The target is a DUF4377 domain-containing protein from Bizionia: MKLENILFGLIVLITFSCSHTDATIMYIANEQVDCVGVSPQKCMQIKFNSQDDWTFYYGQIEGFTFETGYYYKLSVSKETMANPPADASSIKYTLVEILEKSTTAID

The starting binder is a nanobody, with both chains numbered sequentially: DVQLVESGGGLVHPGGSLRLSCAASGRTSRINAMGWFRQAPGKDREFVAAIDLRTEQTYYADSVQGRFTISRDNDKNSVYLQMNSLKPEDTAVYYCAAIVGPYISVYEGYYDYWGRGTQVTVSS

All structures and binding outcomes here are computed, and none has been measured.

## Design 1: Y110P

Problem: The binder's Y110, in CDR3, rests against target V36. Does Y110P reduce the predicted hold on the target?

Solution: Yes, the predicted hold is reduced, and no reliable pose emerges. Proline removes the aromatic ring and restricts the backbone, either of which could unsettle the loop.

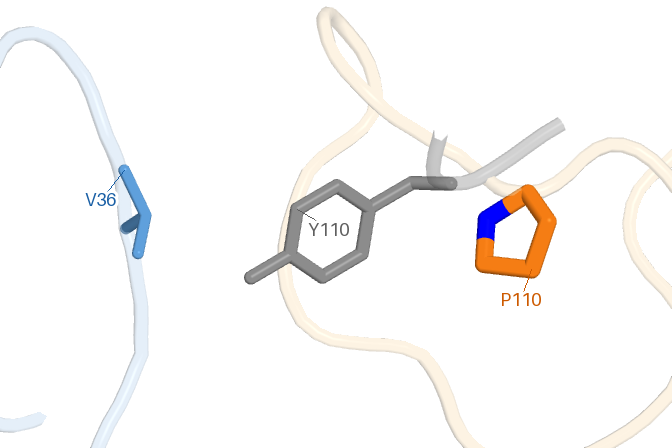
Y110P beside target V36, with the old side chain gray, the new one orange and target residues blue. These views use one predicted model apiece and draw its polar contacts as dashes; the text counts only contacts that most of the models share.

## Design 2: P102L

Problem: The binder's P102, in CDR3, lies against target F56, and its backbone hydrogen-bonds to target T55 and F56. Can we order P102L without expecting to lose binding?

Solution: No, predicted binding drops, and the binder's placement becomes uncertain. Leucine's branched side chain may fit poorly where the backbones meet.

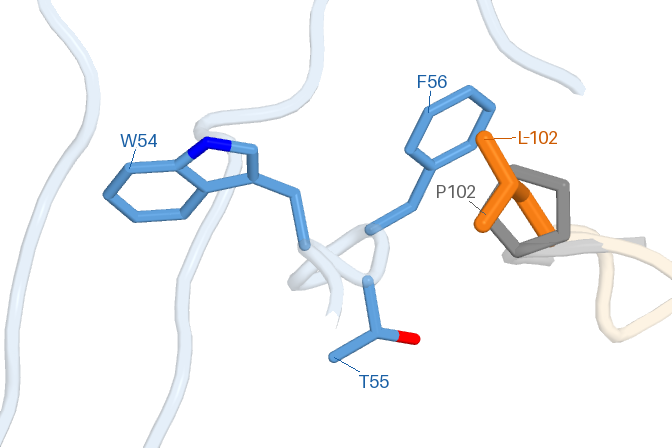
P102L with target W54, T55 and F56.

## Design 3: Q57P

Problem: The binder's Q57, in CDR2, touches target Y57 and S89 and hydrogen-bonds to S89 and the Y58 backbone. Does Q57P make the modelled binder stickier?

Solution: No, it is predicted to be less sticky, with no dependable pose. Proline has neither glutamine's reach nor its side-chain amide, which probably costs those bonds.

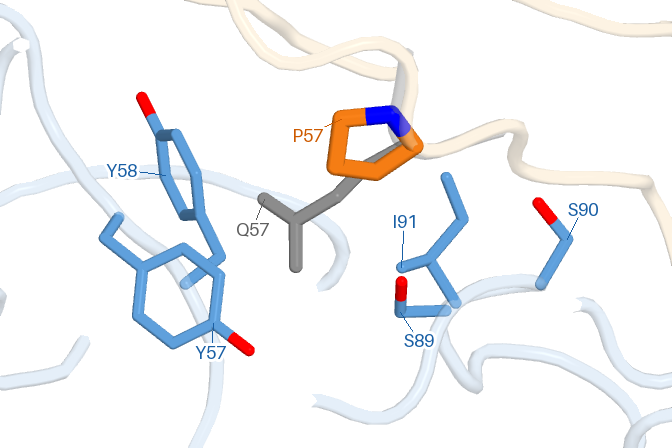
Q57P with target Y57, Y58 and S89.

## Design 4: D52R

Problem: The binder's D52, in CDR2, only grazes target T55 and F56. How would you characterise the predicted effect of D52R?

Solution: Unfavourable: predicted binding suffers, and the complex cannot be modelled with confidence. Arginine reverses the charge and may be too long for this space.

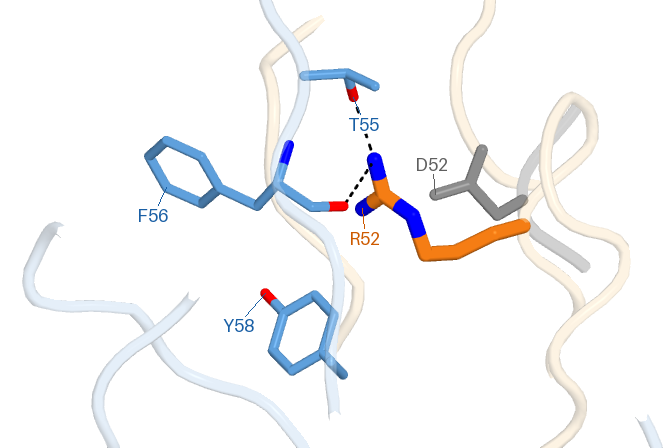
D52R with target T55, F56 and Y58.

## Design 5: E56Q

Problem: The binder's E56, in CDR2, forms a salt bridge with target K78. Does E56Q give a better or a worse predicted binder?

Solution: A worse one, for which no convincing pose is predicted. Glutamine keeps the size but loses the charge, suggesting that the pairing with lysine matters.

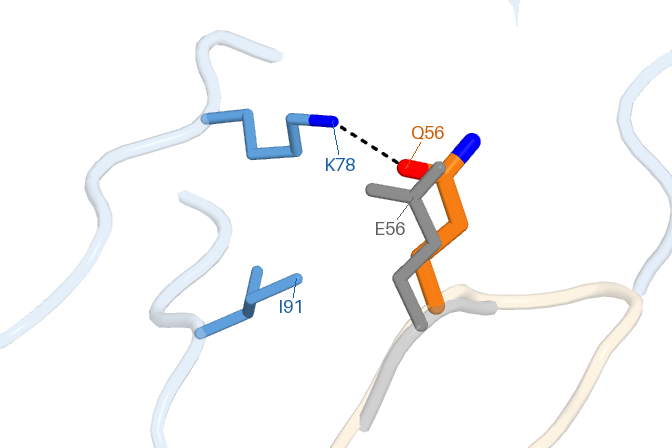
E56Q with target K78 and I91.

## Design 6: G109S

Problem: The binder's G109, in CDR3, makes no lasting contact with the target. Does G109S loosen the predicted hold?

Solution: No, the predicted hold becomes firmer, and G109S enters the running best. Serine makes no lasting contact either, but the backbone of binder T58 gains a hydrogen bond to target S89, and binder Q65 meets target A86. The effect seems indirect, perhaps because serine is less flexible than glycine.

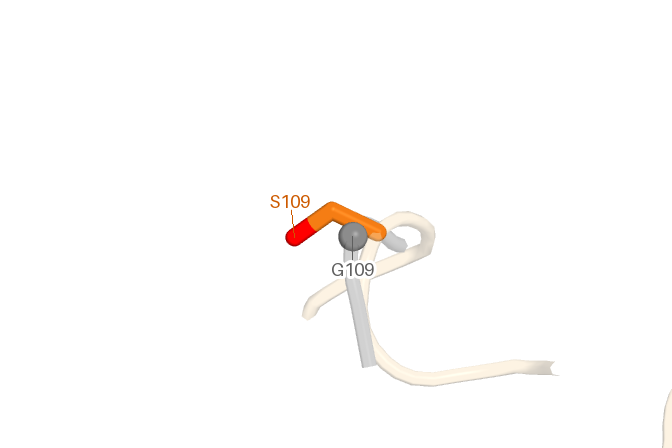
G109S, with no target residue near enough to draw.

## Design 7: Y103R

Problem: The binder's Y103, in CDR3, leans on target F56. Can we order Y103R and expect to keep binding?

Solution: Yes, predicted binding holds steady, and the running best keeps tyrosine. Arginine also lies against F56, so its long chain and flat tip can probably stand in for the ring.

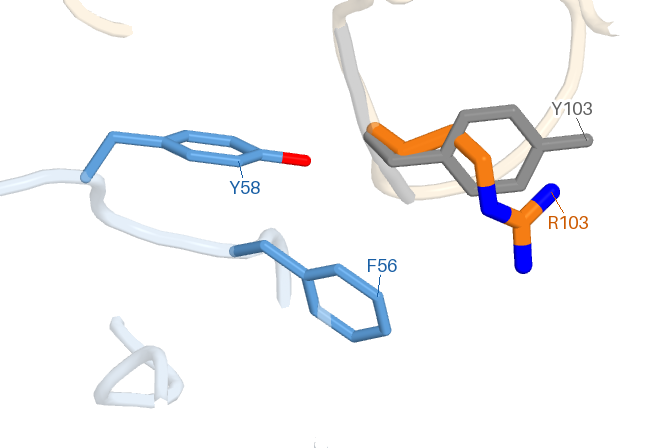
Y103R with target F56 and Y58.

## Design 8: Y59I

Problem: In the running best, the binder's Y59, in CDR2, touches target V38. Is Y59I predicted to make the binder stickier?

Solution: Yes, much stickier in the model, and Y59I is carried forward. Isoleucine contacts both target G37 and V38, while binder Q57 now also rests on target Y58. A nonpolar side chain more compact than tyrosine may sit more snugly against this loop.

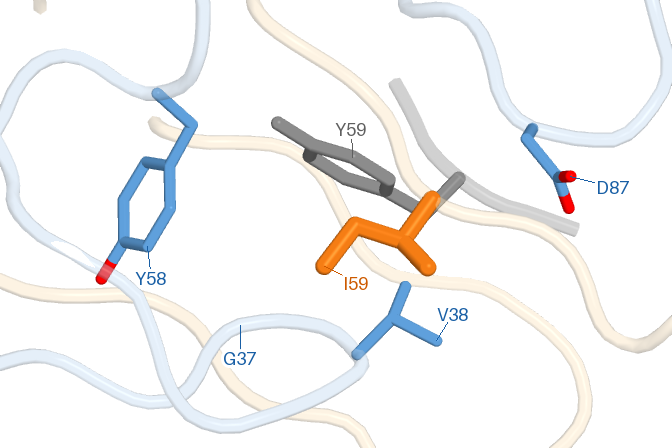
Y59I with target G37, V38, Y58 and D87.

## Design 9: I59V

Problem: The binder's I59 now covers target G37 and V38. What is the predicted effect of I59V?

Solution: Strongly unfavourable: predicted binding suffers badly, and the pose becomes unreliable. Valine is just one carbon smaller, so the fit seems to depend on reach as well as nonpolar character.

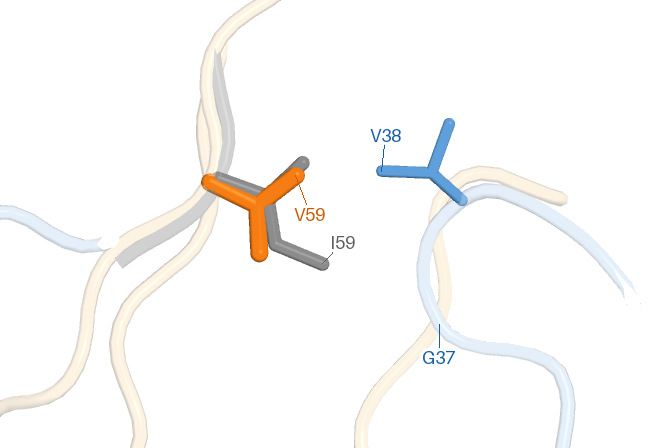
I59V overlaid on the earlier design's pose, with target G37 and V38.

## Design 10: Q57N+Y107S

Problem: The binder's Q57 contacts target Y57, Y58 and S89 and hydrogen-bonds to the Y58 backbone. Its Y107, in CDR3, rests on target V36. Is Q57N+Y107S a better or a worse predicted binder?

Solution: A far worse one, with no trustworthy predicted pose. Asparagine may fall short of the Y58 backbone, and serine offers little to cover V36, but the two effects cannot be separated.

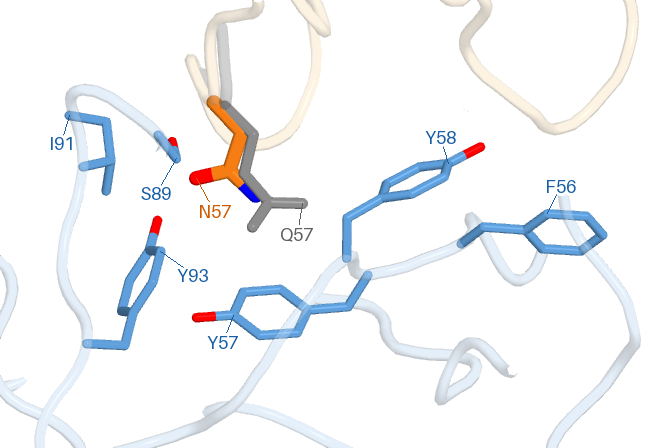
Q57N overlaid on the earlier design's pose, with target Y57, Y58 and S89.

## Design 11: D52N+I104L

Problem: The binder's D52 only brushes target T55 and F56. Its I104, in CDR3, lies against target Y58 and hydrogen-bonds to it through the backbone. Does D52N+I104L weaken the predicted hold?

Solution: No, the predicted hold tightens, and both substitutions join the running best. N52 hydrogen-bonds to target T55, and L104 keeps both kinds of contact with Y58. Binder S105 gains hydrogen bonds to the backbone of target V36 and G37, while binder P102 loses its bond to T55. A neutral amide may suit T55 and leucine may reseat the loop, though neither can be credited alone.

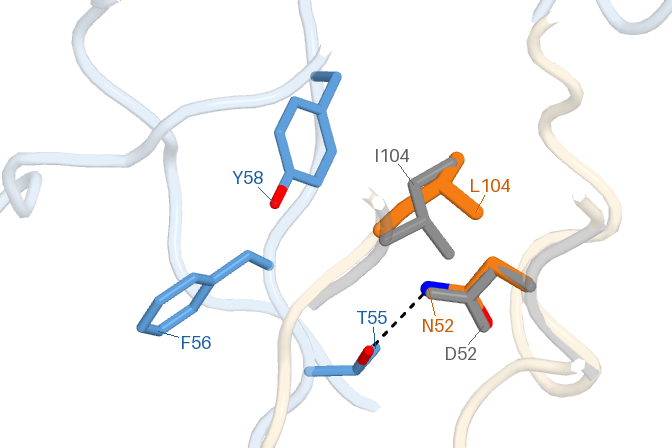
D52N+I104L with target T55, F56 and Y58.

## Design 12: Y103F+Y110T

Problem: The binder's Y103 sits against target F56, and its Y110 now only skims target V36. Can we order Y103F+Y110T without expecting weaker binding?

Solution: No, predicted binding falls. F103 still meets F56, but T110 has no steady contact, and binder S105 loses its bonds to target V36 and G37. Both replacements of Y110 have fared worse, hinting that it supports the loop, although Y103F may contribute here.

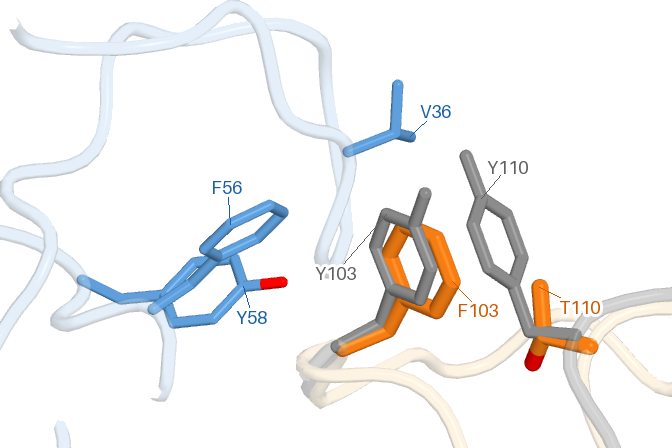
Y103F+Y110T with target V36, F56 and Y58.

## Design 13: Q57F+S105N

Problem: The binder's Q57 lies against target Y57 and Y58 and hydrogen-bonds to the Y58 backbone. Its S105, in CDR3, bonds to the backbone of target V36 and G37. Does Q57F+S105N make the modelled binder stickier?

Solution: No, it is predicted to be far less sticky. F57 spreads over target Y57, Y58, G59 and S89 but cannot form the hydrogen bond, and N105 bonds only to V36. Binder Y107 also loses its bond to the target V38 backbone. Extra packing, including some by binder T55 and Q65, apparently fails to replace these bonds, though neither substitution is isolated.

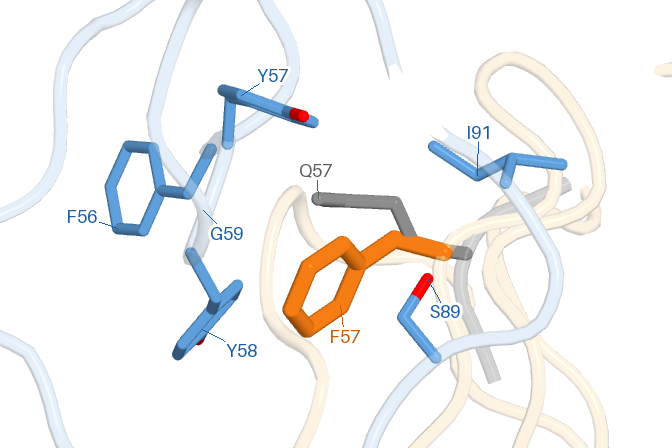
Q57F with target Y57, Y58, G59 and S89.

## Design 14: P102R+L104F

Problem: The binder's P102 contacts target T55 and F56 and pairs backbones with F56. Its L104 touches target Y58 and bonds to it through the backbone. How would you characterise the predicted effect of P102R+L104F?

Solution: Neutral: predicted binding is about the same, and the running best stands. R102 keeps proline's contacts and adds packing on target W54 and hydrogen bonds to W54 and T55. F104 preserves the Y58 contacts. However, binder N52 loses its bond to target T55, and binder T55 and Q57 lose some packing, so gains and losses may cancel. Proline is evidently not essential at 102 in this setting.

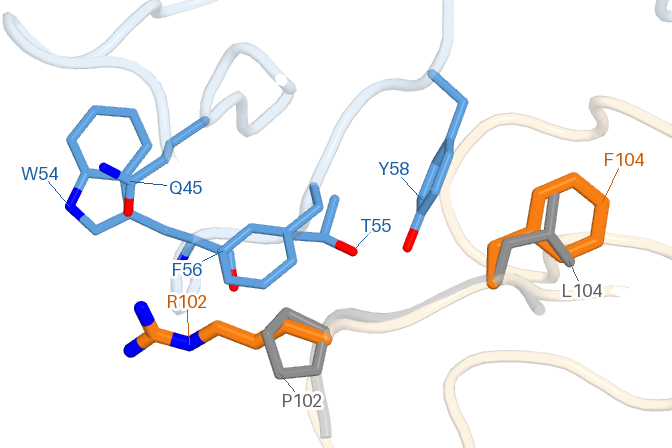
P102R+L104F with target W54, T55, F56 and Y58.

## Design 15: R54K

Problem: The binder's R54, in CDR2, lies along target T55 and hydrogen-bonds to the backbone of target D53. Is R54K predicted to make a better or a worse binder?

Solution: Neither; the prediction stays comparable, and arginine remains. Lysine keeps the positive charge and the T55 contact but drops the hydrogen bond, which therefore seems dispensable.

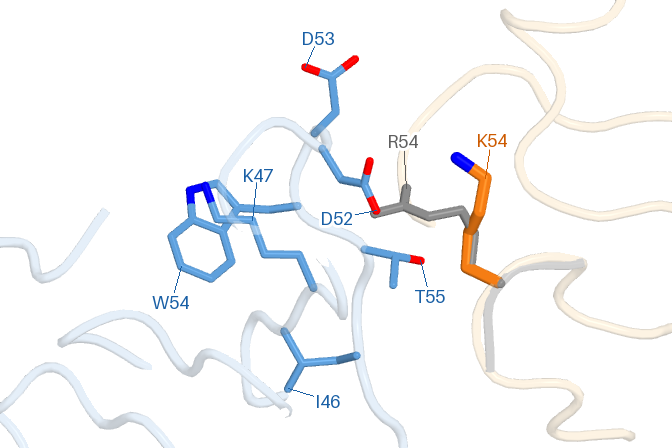
R54K with target D53, W54 and T55.

## Design 16: N52W

Problem: The binder's N52 hydrogen-bonds to target T55. Does N52W reduce the predicted hold?

Solution: Yes, the predicted hold is greatly reduced, and the binder finds no credible position. Together with the arginine result, this suggests that position 52 has little room for bulk.

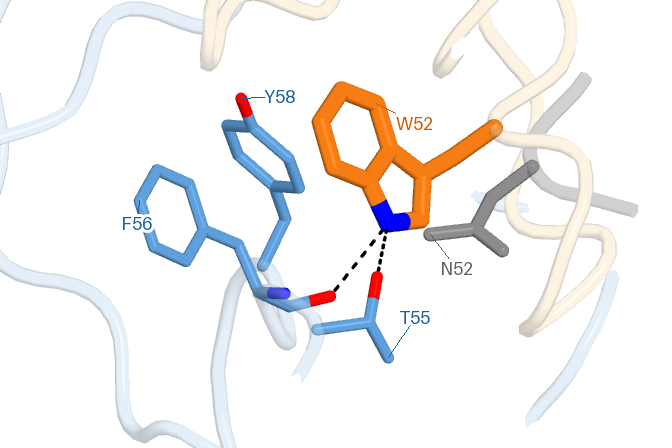
N52W with target T55, F56 and Y58.

## Design 17: Y107K

Problem: The binder's Y107 rests on target V36 and hydrogen-bonds to the V38 backbone. Can we order Y107K without expecting to lose binding?

Solution: Yes, predicted binding stays level, and the running best keeps tyrosine. Lysine still touches V36, although the V38 bond disappears and binder I59 loses contact with target G37. Lysine's hydrocarbon stem probably supplies enough packing.

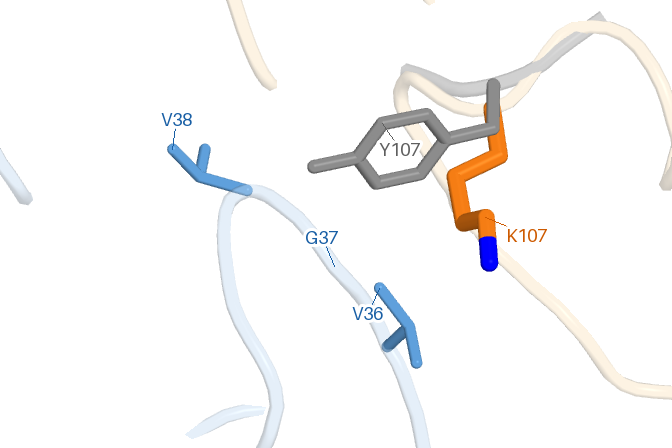
Y107K with target V36, G37 and V38.

## The final design and what the target wants

The best design overall carries D52N+Y59I+I104L+G109S. It has a confidently modelled interface and is predicted to bind far better than the start.

Its sequence is: DVQLVESGGGLVHPGGSLRLSCAASGRTSRINAMGWFRQAPGKDREFVAAINLRTEQTIYADSVQGRFTISRDNDKNSVYLQMNSLKPEDTAVYYCAAIVGPYLSVYESYYDYWGRGTQVTVSS

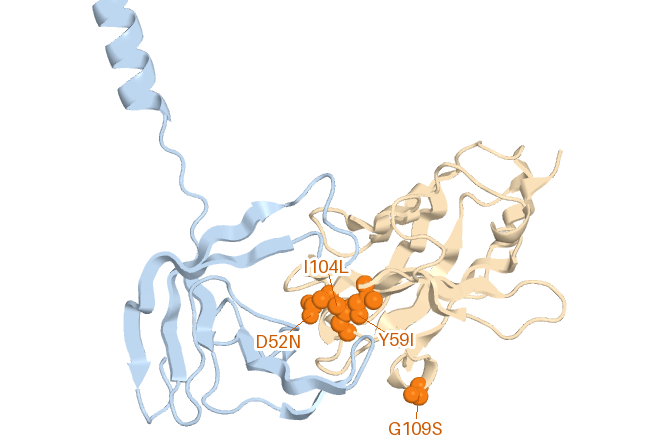
The final complex, with the target pale blue, the binder pale orange and the substituted side chains as orange spheres.

The predictions favour a binder whose CDR2 and CDR3 grip the target's T55 to Y58 and V36 to V38 stretches, combining close packing with hydrogen bonds to the backbone.

In the binder's CDR2, they favour a small polar residue at 52 facing target T55, a negative charge at 56 for K78, glutamine at 57 to reach the Y58 backbone, and isoleucine at 59 against G37 and V38. Position 54 accepts arginine or lysine.

In CDR3, binder residues 102 and 104 form backbone bonds with target F56 and Y58, while S105 and V106 bond to the V36 and G37 backbone. Leucine at 104 is favoured together with asparagine at 52. Positions 103 and 107 accept tyrosine or the long basic side chain tried at each, with packing on target F56 and V36 preserved. Serine at 109 and tyrosine at 110 seem to help by supporting the loop.

The predictions disfavour bulk at binder position 52, loss of charge at 56, valine at 59, leucine at 102, and proline at 57 or 110. They also argue against trading hydrogen bonds to the target's backbone at 57 and 105 for extra packing.